# Substitutions in a minibinder against a B3/B4 tRNA-binding domain protein

A loop tryptophan marks this site on the target, a B3/B4 tRNA-binding domain-containing protein from Pseudomonadota. It lay where the long strand of an 87-residue minibinder, paired on both sides with target strands, gave way to the binder's first helix. All structures and effects on binding described here were computed, not measured.

Target sequence: MSWSDAYVLFGAKPNRTPCSAQALRKRVLKDGTLPTINPVVDLYNAVSLKYAIPVGGENHDAYVGRPFLTIADGTETFDTLMNGEAVDDPPLLGEVIWRDDIGVICRRWNWRQGTRTRLEAATARIWFILEALETMPDEALAEATDALVGGLNALMPGCRIVSQAIAIT

Starting binder sequence: MRIYLEIDDDGDVRIIRIRIPGSLLPLFARSTRAFLRRLWRRLKRGEITEEEFLERAARRSPFAYEAARRAIEYQRRHGDSDDFFEQ

Computed backbone of the complex, before any changes:
Amino acid sequence: MSWSDAYVLFGAKPNRTPCSAQALRKRVLKDGTLPTINPVVDLYNAVSLKYAIPVGGENHDAYVGRPFLTIADGTETFDTLMNGEAVDDPPLLGEVIWRDDIGVICRRWNWRQGTRTRLEAATARIWFILEALETMPDEALAEATDALVGGLNALMPGCRIVSQAIAIT
Amino acid sequence: MRIYLEIDDDGDVRIIRIRIPGSLLPLFARSTRAFLRRLWRRLKRGEITEEEFLERAARRSPFAYEAARRAIEYQRRHGDSDDFFEQ
């Protein structure tokens, strides 16, 4: 089962709103390159593209409560940018979202991260989140993780990186 | 339904690998189930044919199609005493 198949299960249209990994692939195929954002974001986007796995970077300090995956009722707040302006773009009824106590973190599972939890220059605590479907081999996930660790060590020598595996129950 | 990330301690940099079990994906088909339930009621009232029921389910998703096909098969075996989408 692919991420596109998973998106169809909750009623998304993956050709229009692909998972983050497929979105990066589509952009490279269209434009021949990815825009540069900052070294950390560019690193995890490169890992996501190379290993075909959604990878996101989250400002841990911006969470209010513990993040959780759930099905939206359509009343949730999602702070994002549209043409450089802050807007509220709520999820649809029945959409799968990551959220915390006050609002949406990512719409359509991992399609789009909101502005509230994005990495900023002042971000002190960073969670990198890799989401692997059951069909992704353990070896490939380990290689993606190692690539991310290697790049982080190069970008931030001496930083302490802790790796954790989570089983959803 | 809420699926929390169980993260032990604060750390400066964490790499969190989330494995999505195959058994989780049907739980997210709840909105698809609601769609199929409404469409099923129309079928039972004679407003649409089985062919149209299956076609609309297929346009929604491969999972919706499989669920729709199973519902028809279940009803043929068990009659109207049970509703596949009520279980």

All substitutions were made in the binder, and each variant was compared with the current lead, initially the starting design.

## Isoleucine in place of Arg17, phenylalanine in place of Leu24

Arg17, on the strand, touched target Leu141, Thr145 and Ala165 and hydrogen-bonded to Ser163. Leu24, in the first helix, met target Ile168. Replacing both reduced predicted binding. No reliable complex emerged, so the loss could not be assigned to either substitution.

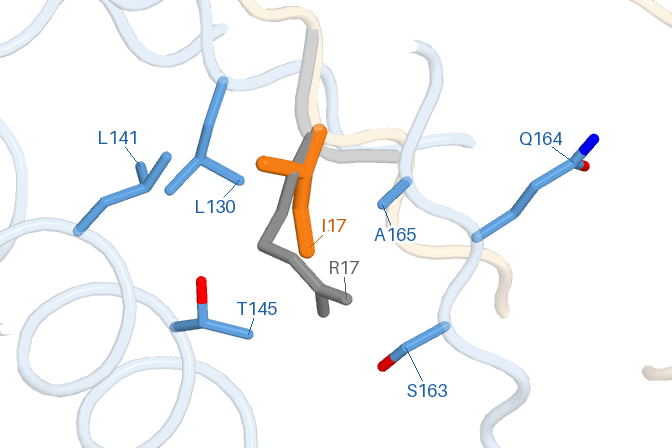
Isoleucine (orange) in place of Arg17 (gray), with target residues including Leu141, Thr145 and Ser163 in blue. Here and below, any dashes link polar atoms that lie close in one sampled model; the text follows the consensus of the predictions, so the two can differ.

## Lysine in place of Arg19

Near the strand's end, Arg19 formed a salt bridge with target Asp138 and hydrogen bonds to the backbone of Leu133 and Met136. With lysine, predicted binding was essentially unchanged, and arginine was retained. Lysine preserved the salt bridge and the Met136 bond, suggesting that either long, positive side chain could serve.

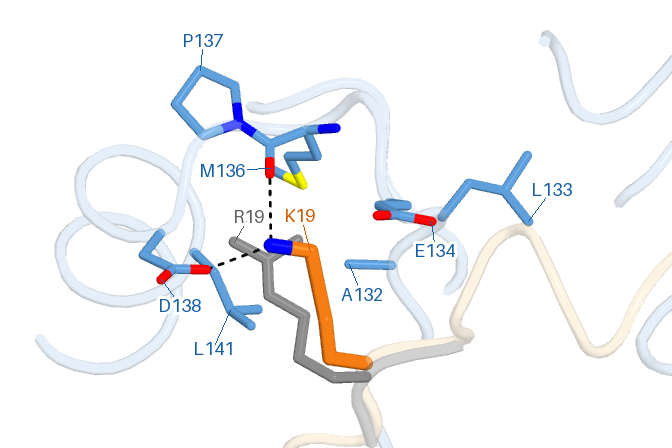
Lysine in place of Arg19, near target Leu133, Met136 and Asp138.

## Lysine in place of Met1

The binder's first residue rested against target Ile71 and hydrogen-bonded through its backbone to Thr70. Predicted binding was reduced with lysine there. The variant could not be placed with confidence, leaving the cause uncertain.

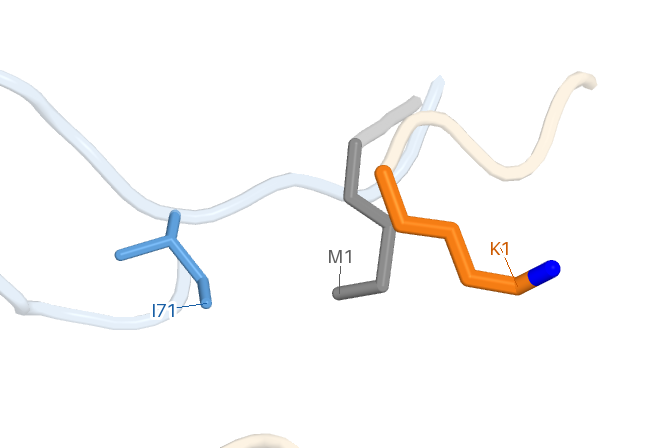
Lysine in place of binder Met1, beside target Ile71.

## Valine, isoleucine, lysine and leucine in place of Ile15, Arg17, Leu25 and Phe28

On the strand, Ile15 sat among target Phe128, Leu148, Val149, Leu152 and Ile161, and Arg17 lay against target Leu141 and Thr145. In the first helix, Leu25 touched target Met1, Ala6 and the loop tryptophan, Trp109, while Phe28 reached target Leu69, Ile71, Val96 and Trp109. Together the substitutions improved predicted binding, and this variant became the current lead.

Val15 and Ile17 maintained the strand pairing, with Ile17 offering an uncharged side chain to the largely nonpolar surface around target Leu141. Lys25 met target Met1 and Leu9, and Leu28 settled against target Ala6, Leu9 and Trp109. Removing a charge from the nonpolar patch may have helped, but no substitution was tested alone, and Ile17 had also appeared in the unsuccessful first variant.

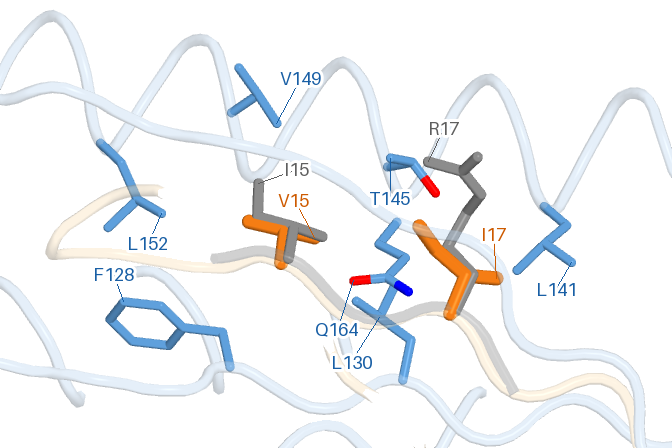
Valine in place of Ile15 and isoleucine in place of Arg17, near target Phe128, Leu141, Thr145 and Val149.

## Histidine in place of Arg19

In the current lead, Arg19 still engaged target Asp138 and the backbone of Leu133 and Met136. Histidine reduced predicted binding. It paired through its backbone with target Ile166 and Ile168 but lost arginine's polar contacts. Unlike lysine, it was probably too short and too seldom charged to sustain them.

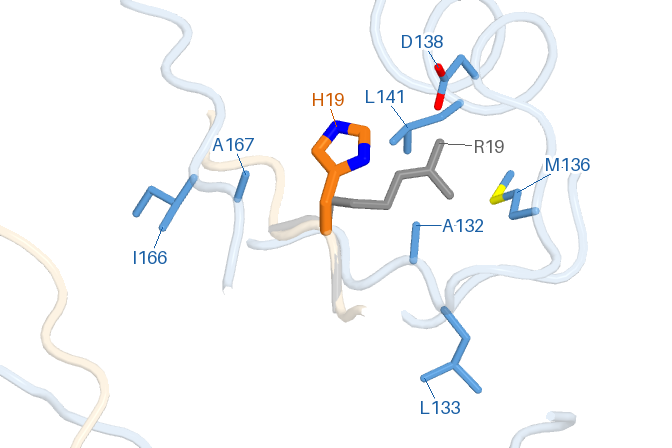
Histidine in place of Arg19, with target Asp138, Ile166 and Ala167.

## Phenylalanine in place of Arg60

Arg60, in the second helix, had no persistent contact with the target at this stage. Predicted binding was reduced on changing it to phenylalanine. The ring found no partner either, and binder Thr32 and Arg33 lost their respective contacts with target Leu93 and Gly11, suggesting an indirect effect on the first helix.

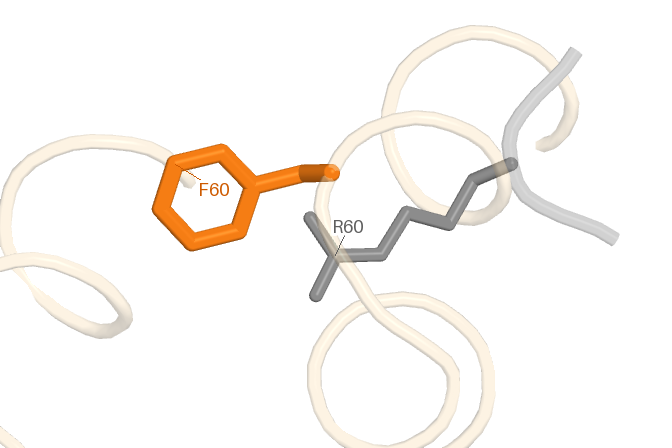
Phenylalanine in place of Arg60, with the earlier binder overlaid on the new pose and no target residue near enough to draw.

## Tyrosine, arginine, threonine and serine in place of Leu5, Glu6, Val15 and Asp83

In the binder's opening loop, Leu5 contacted target Pro67, Trp98, Trp127 and Ile166, and Glu6 formed a salt bridge with target Arg66. Val15 faced target Leu148 and Val149, whereas Asp83 had no lasting partner. The combination greatly reduced predicted binding and gave no dependable pose. Repulsion from target Arg66 and added polarity at nonpolar sites were plausible causes that could not be separated.

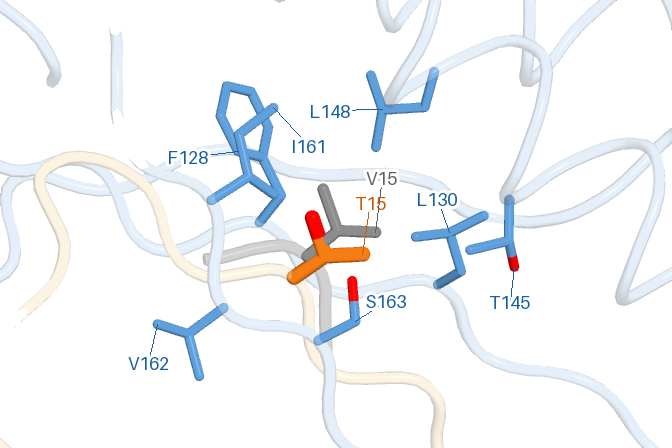
Threonine in place of Val15, near target Phe128, Leu148 and Ile161.

## Aspartate, phenylalanine, valine and glycine in place of Gly11, Gly22, Leu28 and Ala29

Binder Gly11, in a loop, grazed target Arg125 and Arg160. In the first helix, the Gly22 backbone bonded to target Glu134, Leu28 lay on target Ala6, Leu9 and Trp109, and Ala29 brushed that same leucine. Predicted binding was sharply reduced, and the binder's position became uncertain. Crowding at position 22 or a helix loosened by valine and glycine may have contributed.

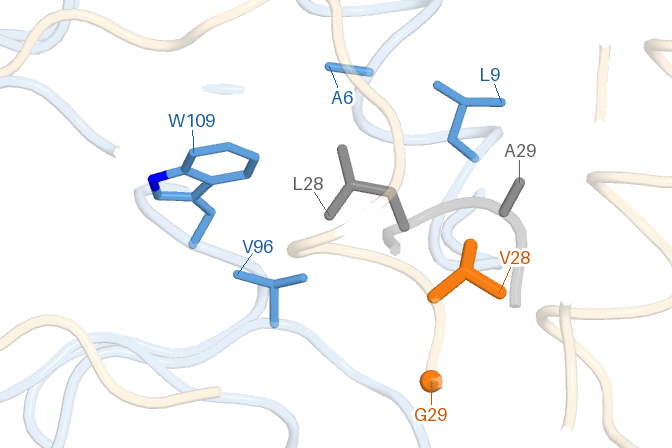
Valine in place of Leu28 and glycine in place of Ala29, near target Ala6, Leu9 and Trp109.

## Proline in place of Ala67

Ala67, in the third helix, touched target Leu93. Introducing proline reduced predicted binding. That contact disappeared and others around target Leu93 were rearranged, perhaps because proline, lacking a backbone amide hydrogen, distorted the helix.

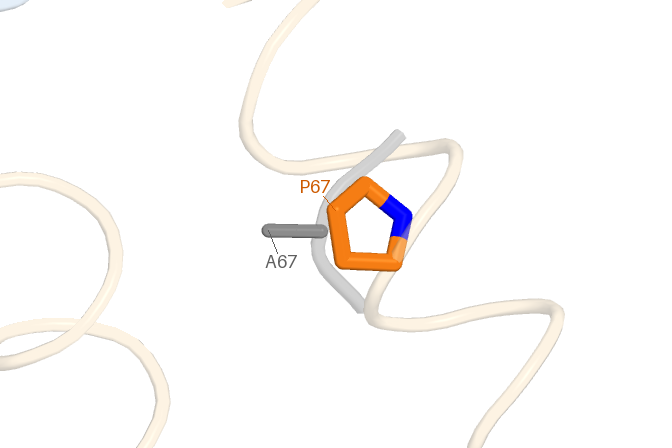
Proline in place of Ala67, with the earlier binder overlaid on the new pose and no target residue within drawing range.

## Valine, glutamate, methionine and phenylalanine in place of Ile3, Asp12, Leu28 and Leu36

Ile3 contacted target Leu69 and Ile168, and Asp12 paired with the backbone of target Ile126. In the first helix, Leu28 occupied the patch at target Trp109, and Leu36 skimmed target Leu93. This variant showed reduced predicted binding. Val3 and Glu12 kept their backbone bonds and Met28 added a contact with target Met1, but Phe36 found no steady partner. Packing between the binder's N-terminus and target Leu69 to Ile71 was lost, a possible source of the decline.

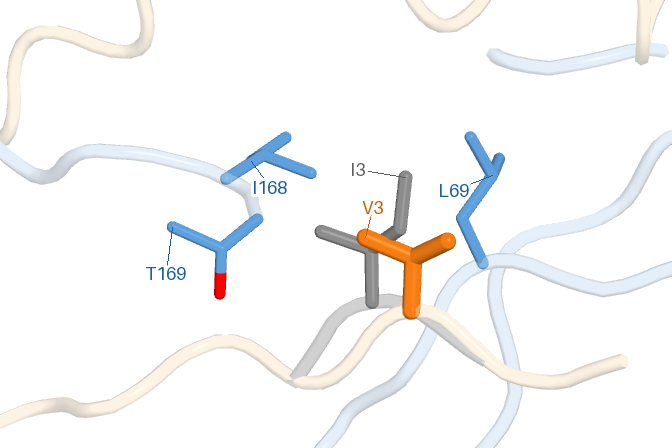
Valine in place of Ile3, beside target Leu69 and Ile168.

## Glutamate, phenylalanine, threonine and glutamine in place of Val15, Leu24, Leu28 and Glu86

Val15 lay against target Leu148 and Val149, both binder leucines touched target Trp109, and Glu86 formed a salt bridge with target Lys13. Predicted binding was greatly reduced, with no well-defined complex. A charge at the nonpolar site of Val15 was a likely liability, although the other substitutions could also have mattered.

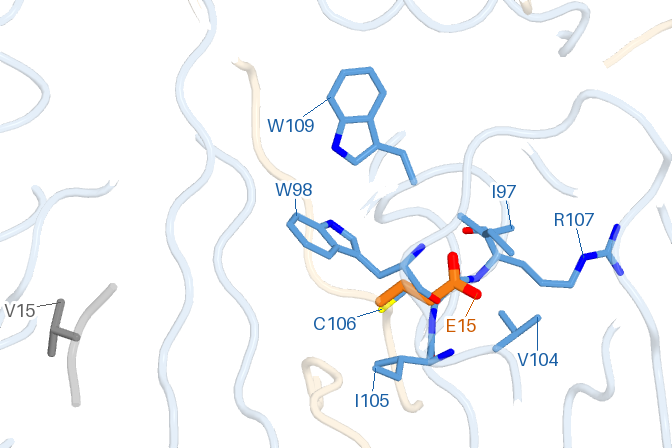
Glutamate in place of Val15, with the variant overlaid on the earlier pose and target Trp98, Arg107 and Trp109 among the residues drawn.

## Glycine in place of Ser31

Ser31, in the first helix, hydrogen-bonded to the backbone of target Phe10 and Gly94. Glycine improved predicted binding and was carried forward. It made only glancing contacts, but neighbouring Thr32 gained hydrogen bonds to the backbone of target Leu9 and Gly11, and binder Leu28 reached target Met1. Removing the side chain may have let the helix seat more favorably, despite some lost contacts elsewhere.

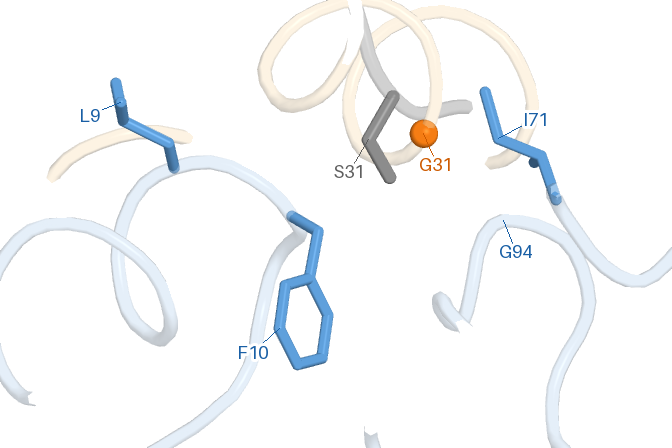
Glycine in place of Ser31, near target Leu9, Phe10, Ile71 and Gly94.

## Methionine in place of Ala29, tryptophan in place of Ala34

Further substitutions in this helix replaced Ala29, which scarcely reached target Leu9, and Ala34, which touched target Leu93. Predicted binding was reduced. Met29 now packed against target Leu9 and Trp34 extended to target Ile71, but binder Thr32, Arg60 and Ser61 lost contacts with target Gly11. The extra bulk may have shifted the helices away from that loop.

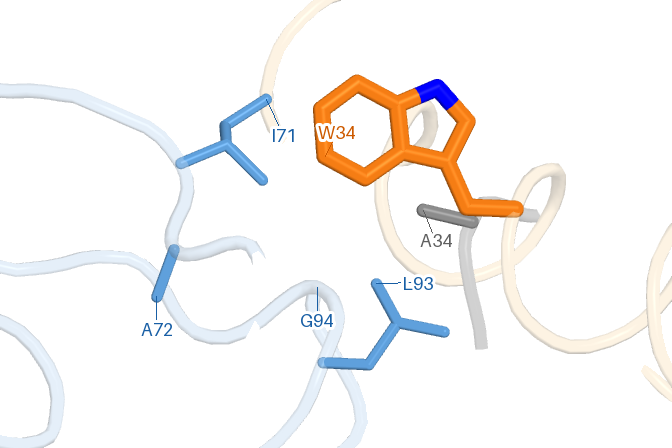
Tryptophan in place of Ala34, near target Ile71 and Leu93.

## Leucine in place of Ile20

Ile20 ended the strand against target Trp109, Ala132 and Leu133. Its isomer leucine reduced predicted binding. Leu20 kept the backbone pairing but exchanged packing with target Ala132 for Trp3, and the distant salt bridge from binder Asp9 to target Arg125 was lost. Isoleucine's β-branched shape probably suited this strand position better.

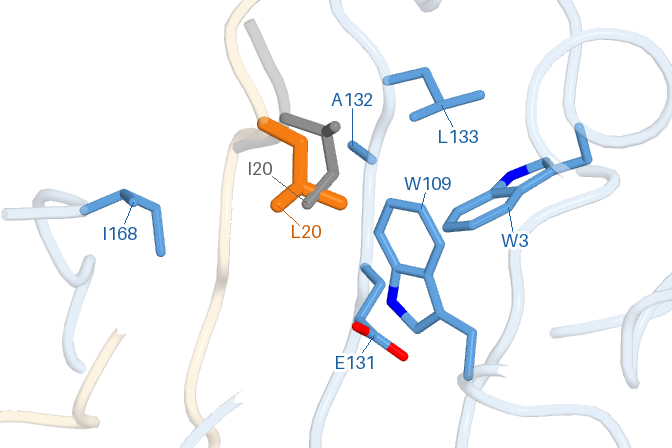
Leucine in place of Ile20, among target Trp3, Trp109, Ala132 and Leu133.

## Tyrosine in place of Ile18

Ile18 projected from the strand toward target Trp98, Ile129, Glu131 and Ile168. With tyrosine, predicted binding was greatly reduced. The backbone bonds survived, and the ring touched target Ile166 instead of Ile129. A large aromatic group with a polar tip may have fitted poorly, though this modest change in contacts did not explain so large a loss.

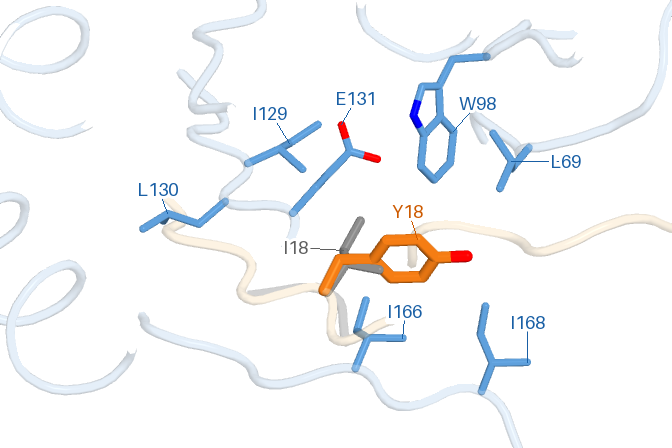
Tyrosine in place of Ile18, among target Trp98, Ile129, Glu131 and Ile166.

## Glutamate in place of Leu24, leucine in place of Arg60

Leu24 rested on target Trp109, and Arg60 by now hydrogen-bonded to the backbone of target Phe10, Gly11 and Leu93. The pair of substitutions strongly reduced predicted binding and left no trustworthy pose. Either a charge beside the tryptophan or the removal of arginine's hydrogen-bond donors could have been responsible.

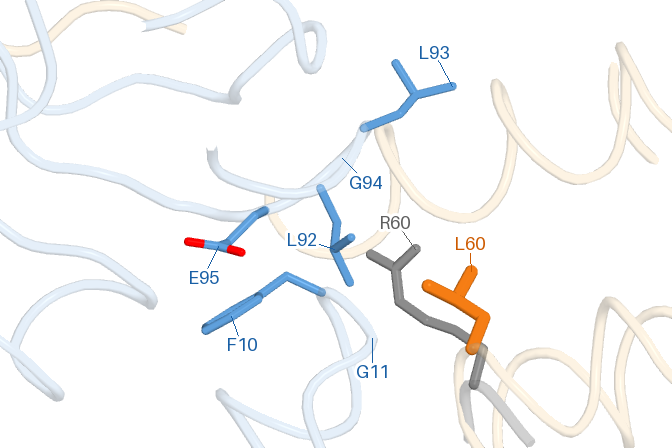
Leucine in place of Arg60, near target Phe10, Gly11 and Leu93.

## Leucine in place of Val13, phenylalanine in place of Leu27

Val13 began the strand against target Phe128, Cys159 and Ile161, while Leu27, in the first helix, only grazed target Ile71. Predicted binding was improved, and both substitutions were kept. Leu13 additionally reached target Ile126 and Met156, and Phe27 covered target Leu69, Thr70 and Ile71, where binder Met1 gave up its packing. Both larger side chains appeared to fill available nonpolar space, but their separate contributions were unknown.

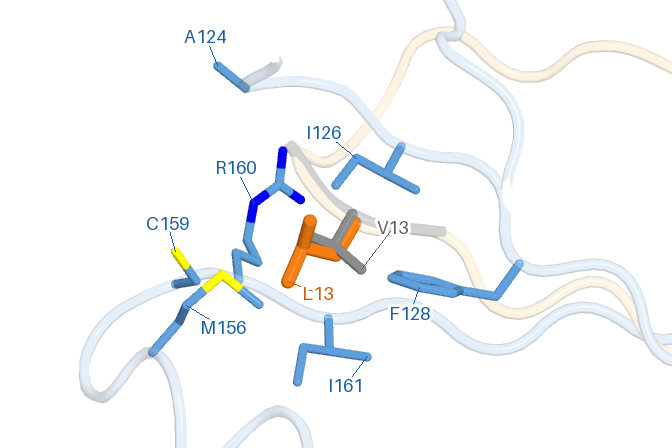
Leucine in place of Val13, among target Ile126, Phe128, Met156 and Ile161.

## The final design and what the predictions favored

This last variant was the best overall, with predicted binding greatly improved over the starting design. It carried Leu13, Val15, Ile17, Lys25, Phe27, Leu28 and Gly31.

Final binder sequence: MRIYLEIDDDGDLRVIIIRIPGSLKPFLARGTRAFLRRLWRRLKRGEITEEEFLERAARRSPFAYEAARRAIEYQRRHGDSDDFFEQ

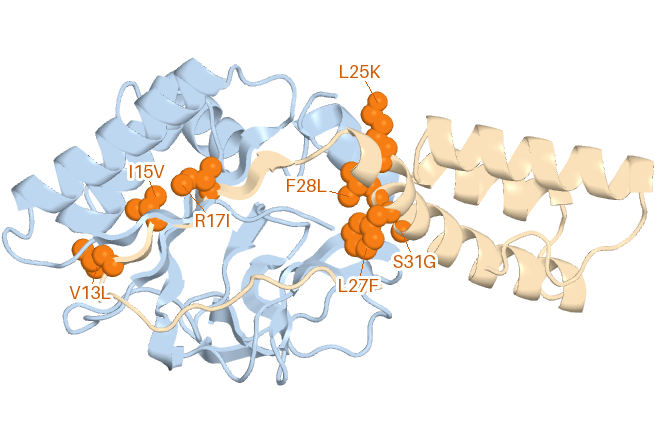
The final complex, with the target in pale blue, the binder in pale orange and side chains that differ from the start as orange spheres.

The predictions favored a binder strand paired with the target along both edges and bearing aliphatic side chains: leucine at 13, valine at 15 and isoleucine at 17, 18 and 20. Position 19 called for arginine or lysine to meet target Asp138. In the opening loop, Ile3 and Leu5 supplied nonpolar packing, and Glu6 complemented target Arg66.

In the helices, the favored arrangement put leucines at 24 and 28 against target Trp109, phenylalanine at 27 over target Ile71, glycine at 31, and arginine at 60 within reach of the target backbone. Single substitutions argued against lysine at 1, tyrosine at 18, histidine at 19, leucine at 20, phenylalanine at 60 and proline at 67. Less certainly, because they came in combinations, the predictions also disfavored polar or charged side chains at 15, 24 and 28, phenylalanine at 24, and added bulk at 29 and 34.